Client: The target is a DUF493 domain-containing protein from Succinimonas, possibly just one domain of it: MIAAAFGEVLNFPCSVKFRFIGENSGELHDNVRKFFTEDLRIVPAEIAPGRISKNGRYLTLNVTVEVSSEDMMNTVYREGARVPLVVHVL

The starting binder is this nanobody: QVQLQESGGGLVQAGGSLRLSCAASGSTSDILKTGWYRQAPGKEREFVAAIPDNGRAFYADSVKGRFTISRDNAKNTVYLQMNSLKPEDTAVYYCAVLVLDDDFETYWGQGTQVTVSS

The two are predicted to dock like this:
Amino acid sequence: MIAAAFGEVLNFPCSVKFRFIGENSGELHDNVRKFFTEDLRIVPAEIAPGRISKNGRYLTLNVTVEVSSEDMMNTVYREGARVPLVVHVL
Amino acid sequence: QVQLQESGGGLVQAGGSLRLSCAASGSTSDILKTGWYRQAPGKEREFVAAIPDNGRAFYADSVKGRFTISRDNAKNTVYLQMNSLKPEDTAVYYCAVLVLDDDFETYWGQGTQVTVSS
Repeated sequence: MIAAAFGEVLNFPCSVKFRFIGENSGELHDNVRKFFTEDLRIVPAEIAPGRISKNGRYLTLNVTVEVSSEDMMNTVYREGARVPLVVHVL
Repeated sequence: QVQLQESGGGLVQAGGSLRLSCAASGSTSDILKTGWYRQAPGKEREFVAAIPDNGRAFYADSVKGRFTISRDNAKNTVYLQMNSLKPEDTAVYYCAVLVLDDDFETYWGQGTQVTVSS
């Protein structure tokens, strides 16, 4: 699923909240944080834990970050899903 | 477990409109995203539109400006309003939900036929 399919107009830069769904392990948070800080070279305003699946296998992380362009937003959806332990980005 | 019931398909002339519905039942509170996919004869199933449970809807380029996805949380139902229909929109339309469970699975409906005549 490609973020470029949104079609709506956003005024960049803007604050965006992404949900990273991943395996519930001690490394998930750092893997997601490093994706932003090391690969995208930005510091999220917040990375907060969210919902956990019934038996605890999956965890959501709510990431609030300033997004400078539609291309950056599309990169997060595409490349964020490839971060170790991450299974989906919403 | 989530069960999905699609409805609203049918035969319509080019330029016309249809509204598809996807009613969800069962463990609906764990749904992360609901989407519509379609499959025309001889083609692979392709993405049409999706709406996250707490986010902005998104669309395939081929349907932007013509199709609108929306949600009625009170009815656990997601709609696809299809306007300015074209013969190339002819397909079986499937509802799918992504669920936050320990299997992390996508659940699919049975599909509803949309036929657009020229």

Where does it sit?

Consultant: Across the target's strands, around R19, I21, H88 and L90, reaching its N-terminal stretch and the segment from R51 to R57. Numbering is sequential along each chain, with no antibody scheme. Every structure and outcome here is computed, not measured.

Client: I can only fund better binders. Does D to Q at position 53, with L to Y at 100, qualify?

Consultant: It doesn't; predicted binding drops. In CDR2, D53 forms salt bridges with target R19 and R51, while L100 in CDR3 rests against target R51, S53 and T60. This candidate has no reliable pose, so lost charge and added bulk are both possible causes.

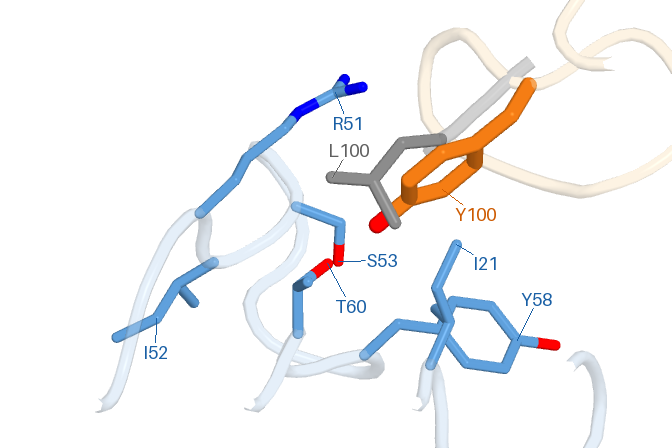
L to Y at 100 near target R51, S53 and T60, with the old side chain gray, the new orange and target residues blue. The close-ups each come from a single predicted structure, whose polar contacts are dashed; the text counts only contacts that most of the models share.

Client: Does L to I at position 32 undermine what the current lead does well?

Consultant: No, it keeps pace in the predictions. This CDR1 side chain trades target I21 for L90, and binder L100 leaves target T60. One hydrophobic contact seems to replace another. The starting design stays.

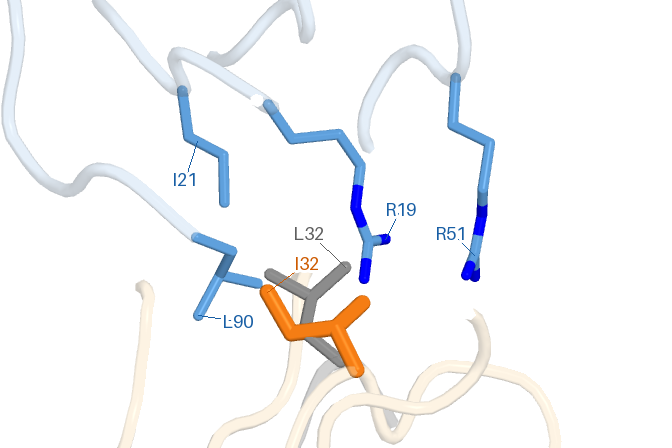
L to I at 32, with target I21 and L90.

Client: Would R to S at position 56, with Y to F at 59, help or hurt?

Consultant: Hurt, as modelled. In CDR2, R56 lies against target E8 and L10, and Y59 shares a backbone hydrogen bond with target A5. Serine has far less reach, but without a trustworthy pose I can't blame either change.

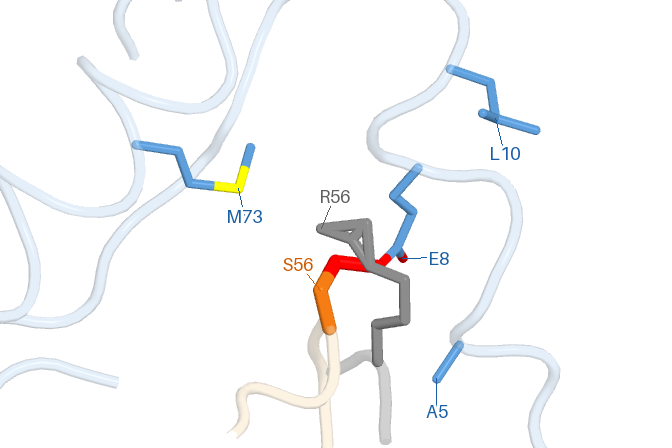
R to S at 56, with target E8 and L10.

Client: With N to E at position 54, D to Y at 102 and F to L at 104, would it hold more firmly?

Consultant: Yes, far more firmly in the model, and this becomes the current lead. Binder N54 hydrogen-bonds to target R19; glutamate adds charge, forming salt bridges with K17 and R19. Binder D102 hydrogen-bonds to target S53, N55 and R57, whereas tyrosine lies against K54 and N55 and pairs with their backbone. Binder L104 keeps target I21 and Y58 but gives up V87 and H88. Binder D101 also gains a salt bridge and backbone bond with target K54. The changes share the credit.

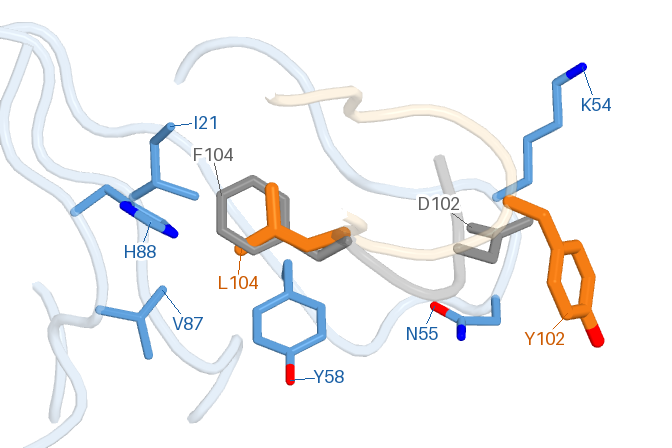
D to Y at 102 and F to L at 104, with target I21, K54, N55 and Y58, the old binder overlaid on the new pose.

Client: Is R to I at position 56 an upgrade or a downgrade?

Consultant: Neither; a predicted sideways move, so the lead stays. Arginine touches target L10, and isoleucine meets F6 and V9 instead. Those neighbors are hydrophobic, which may explain why the charge is dispensable here.

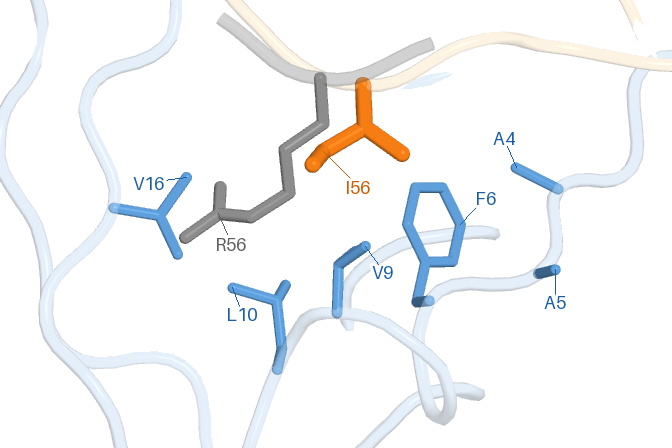
R to I at 56, with target F6, V9 and L10.

Client: Does A to L at position 57, with L to P at 100, earn a place in my budget?

Consultant: It doesn't; predicted binding falls sharply. In CDR2, alanine grazes target A5 and leucine only brushes A4. Proline keeps target R51 but loses S53, and binder D101 and Y102 lose their backbone bonds to target K54. Proline's rigid ring may distort CDR3, though its effect isn't isolated.

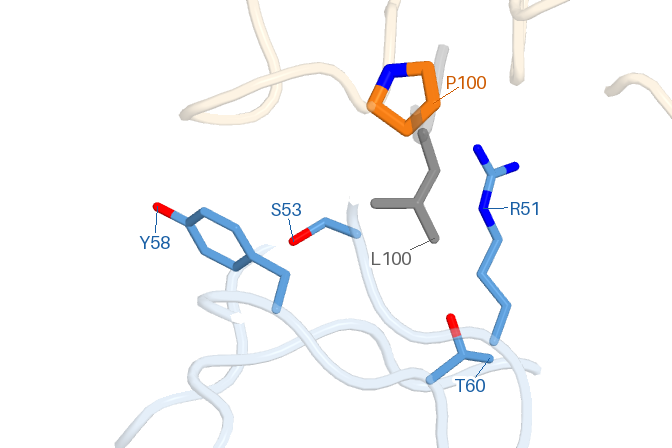
L to P at 100, with target R51 and S53.

Client: Does Y to A at position 102 undermine the current lead?

Consultant: Yes, the model says it does. Tyrosine's packing and backbone bonds with target K54 and N55 give way to no lasting contact, and binder D101 loses its salt bridge to K54. Alanine could make the same backbone bonds, so I infer that the side chain helps position the loop.

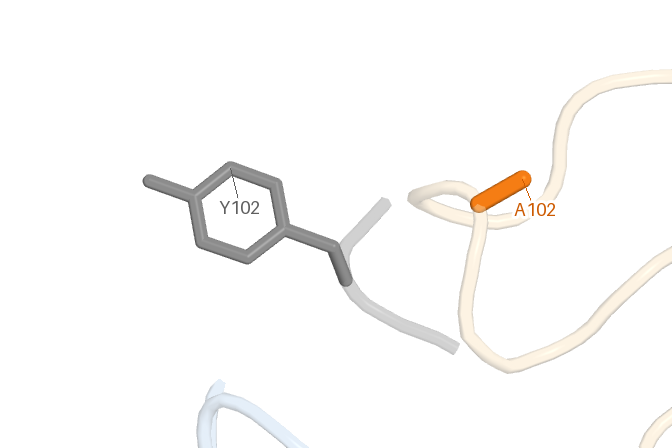
Y to A at 102, the old binder overlaid on the new pose, with no target residue near enough to draw.

Client: Does Y to S at position 102, with D to Y at 103, help or hurt the interaction?

Consultant: The prediction is that it hurts. Serine hydrogen-bonds to target N55 but loses the backbone pairing. Binder D103 has a hydrogen bond to target N55 and a salt bridge to R57; uncharged tyrosine merely skims target R57 and Y58. Either loss could matter.

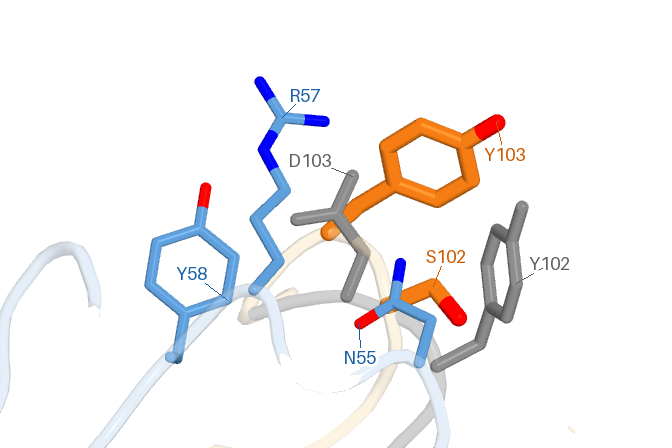
Y to S at 102 and D to Y at 103, with target N55, R57 and Y58, the old binder overlaid on the new pose.

Client: Would E to D at position 54 tighten the grip?

Consultant: No, it's expected to hold about as firmly, and glutamate stays. The shorter aspartate loses the salt bridges to target K17 and R19 and hardly reaches R19, while binder F58 gains target F6. The contacts don't fully explain the tie, but those bridges look less essential than one might assume.

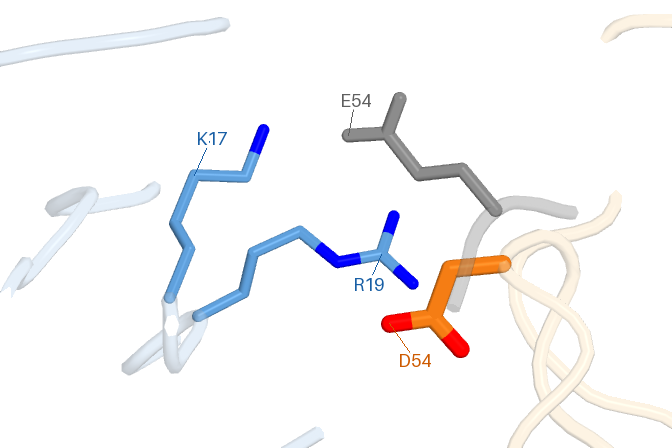
E to D at 54, with target K17 and R19.

Client: Upgrade or downgrade for A to I at position 57?

Consultant: A predicted upgrade, and the new lead. Alanine scarcely meets target A5, whereas isoleucine nestles against target F6. This change stands alone, and its branched hydrophobic side chain plausibly fills space beside that ring.

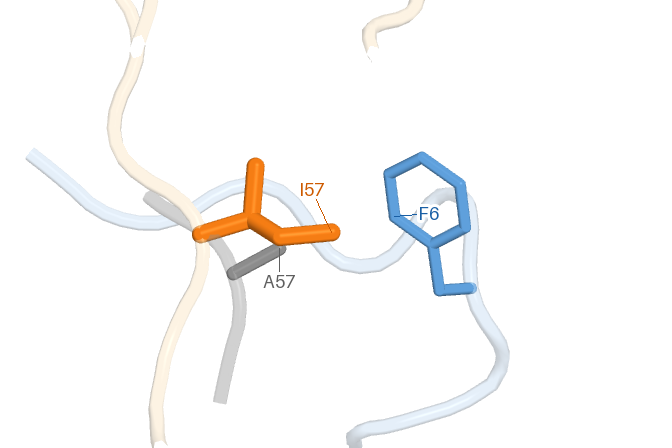
A to I at 57, with target F6.

Client: Is I to F at position 57, with D to K at 101 and Y to N at 102, worth funding?

Consultant: It isn't; predicted binding is flat. Phenylalanine loses target F6 and only brushes A3 to A5. Lysine gives up the salt bridge to target K54 but keeps the backbone bond, and asparagine retains the backbone pairing with K54 and N55. That pairing may matter more than having a ring at 102.

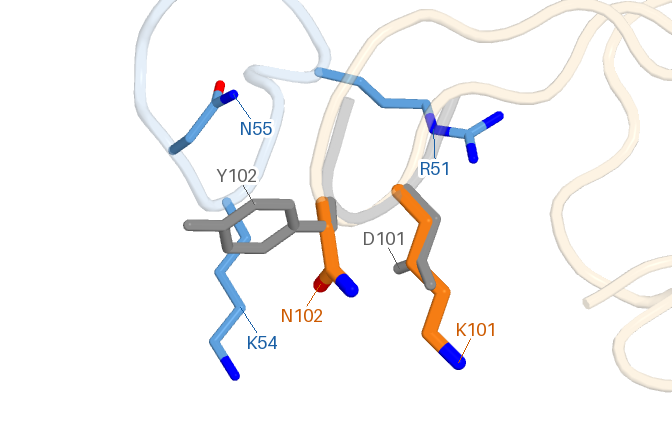
Y to N at 102 and D to K at 101, with target R51, K54 and N55.

Client: Does Y to A at position 59 undercut the current lead?

Consultant: No, it keeps pace as modelled, and tyrosine stays. The ring rests on target A3, while alanine just grazes I2. Binder F58 replaces L32 against target L90. The ring at 59 apparently contributes little.

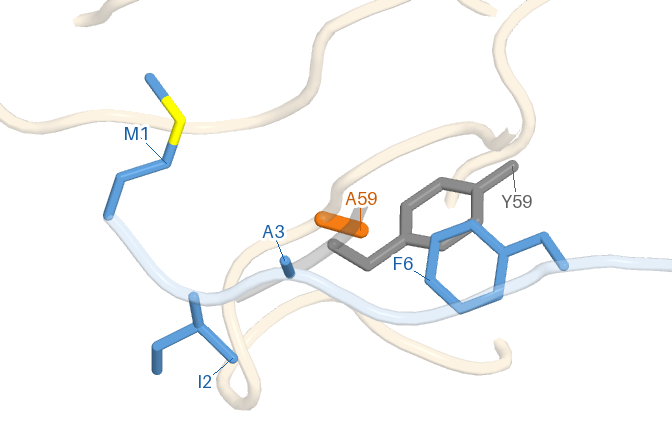
Y to A at 59, with target I2 and A3.

Client: And would Y to F at position 59 help or hurt?

Consultant: Neither, really, in the predictions, so the lead is unchanged. Without its hydroxyl, the ring moves from target A3 to F6. Like alanine, it suggests a tolerant position.

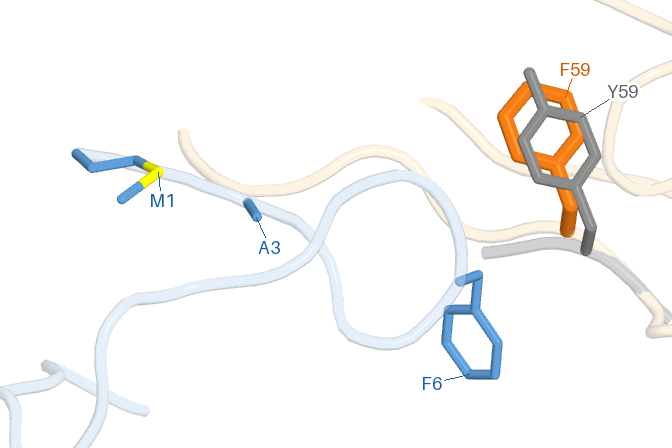
Y to F at 59, with target A3 and F6.

Client: Would K to L at position 33, with L to F at 100, hold the target more firmly?

Consultant: No, about as firmly by the model, so neither is kept. At 33 in CDR1, both side chains lean on target L90. Phenylalanine keeps leucine's backbone bond to target R51 and contact with S53, and spreads across I21, R51, I52, Y58 and T60. But binder Y102 loses its backbone bond to target K54, perhaps offsetting the extra packing.

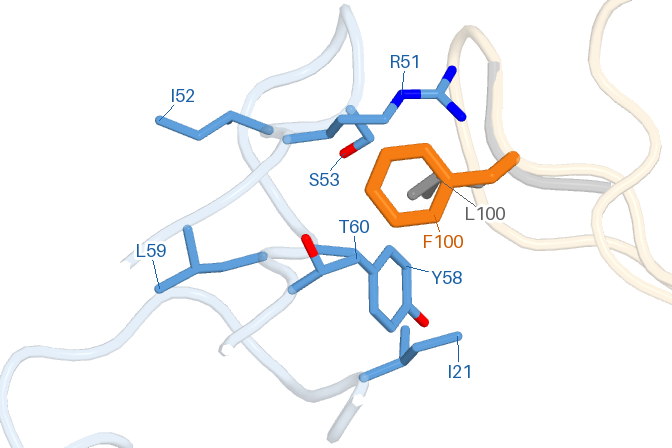
L to F at 100, with target I21, R51, I52, S53, Y58 and T60.

Client: Is P to T at position 52, with D to G at 101, an upgrade or a downgrade?

Consultant: An upgrade in the predictions, and it takes the lead. In CDR2, proline hardly touches target R19, while threonine settles against L90. Glycine drops the packing and salt bridge with target K54 but preserves the backbone bond. Binder R56 gains hydrogen bonds to target Y77 and the K17 backbone, and framework K64 gains a salt bridge to target E70. Added flexibility may let the loops settle, but I can't credit either change alone.

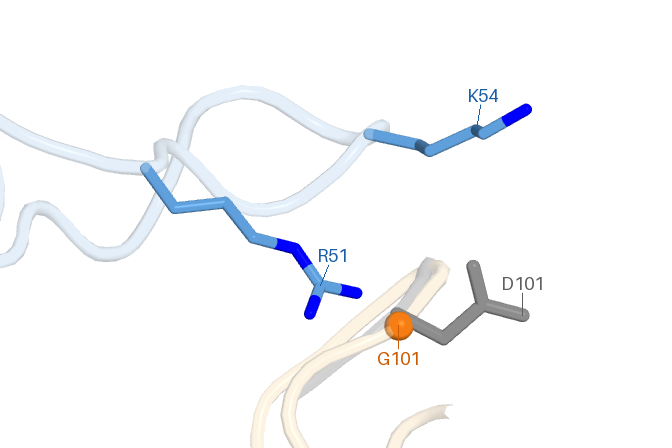
D to G at 101, with target R51 and K54.

Client: Does K to H at position 33, with D to Y at 53, qualify for my budget?

Consultant: It doesn't; predicted binding goes down steeply. Histidine keeps lysine's contact with target L90, but tyrosine loses the salt bridge to target R19 and only skims it. Binder E54 and K64 also lose their bridges to target K17 and E70. I suspect the missing acid at 53, though the changes come together.

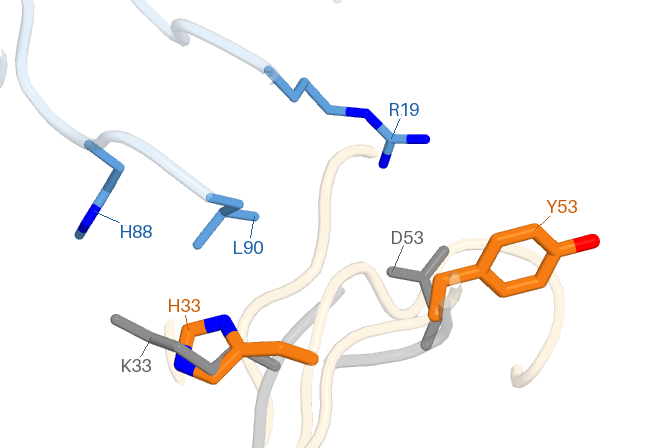
K to H at 33 and D to Y at 53, with target R19, H88 and L90.

Client: Which design comes out best?

Consultant: The lead carrying T52, E54, I57, G101, Y102 and L104. It has a confidently modelled interface and is predicted to bind far better than the start: QVQLQESGGGLVQAGGSLRLSCAASGSTSDILKTGWYRQAPGKEREFVAAITDEGRIFYADSVKGRFTISRDNAKNTVYLQMNSLKPEDTAVYYCAVLVLGYDLETYWGQGTQVTVSS

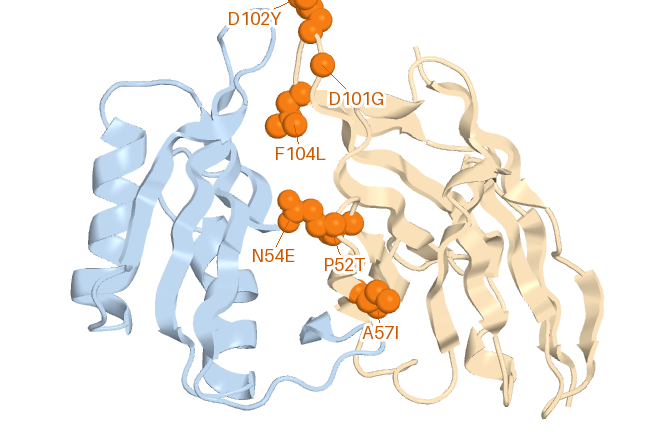
The final complex, target pale blue and binder pale orange, with changed side chains as orange spheres.

Client: So what does this target want from a binder?

Consultant: The predictions favor acids facing its basic residues: binder D53 at target R19, E54 at K17 and R19, and D103 at R57. They favor a CDR3 whose backbone pairs with target K54 and N55, with tyrosine at 102, or possibly asparagine; 101 needs no charge.

They also favor hydrophobic packing, with binder L100 against target R51 and S53, and L104 against target I21 and Y58. Isoleucine at 57, beside the target's N-terminal stretch, is the only change that helps when made alone, while 59 is forgiving.

Avoid alanine at 102. Be wary of removing the acids at 53 or 103, or placing proline at 100, although those warnings come from combined changes. And don't assume extra contacts mean stronger predicted binding.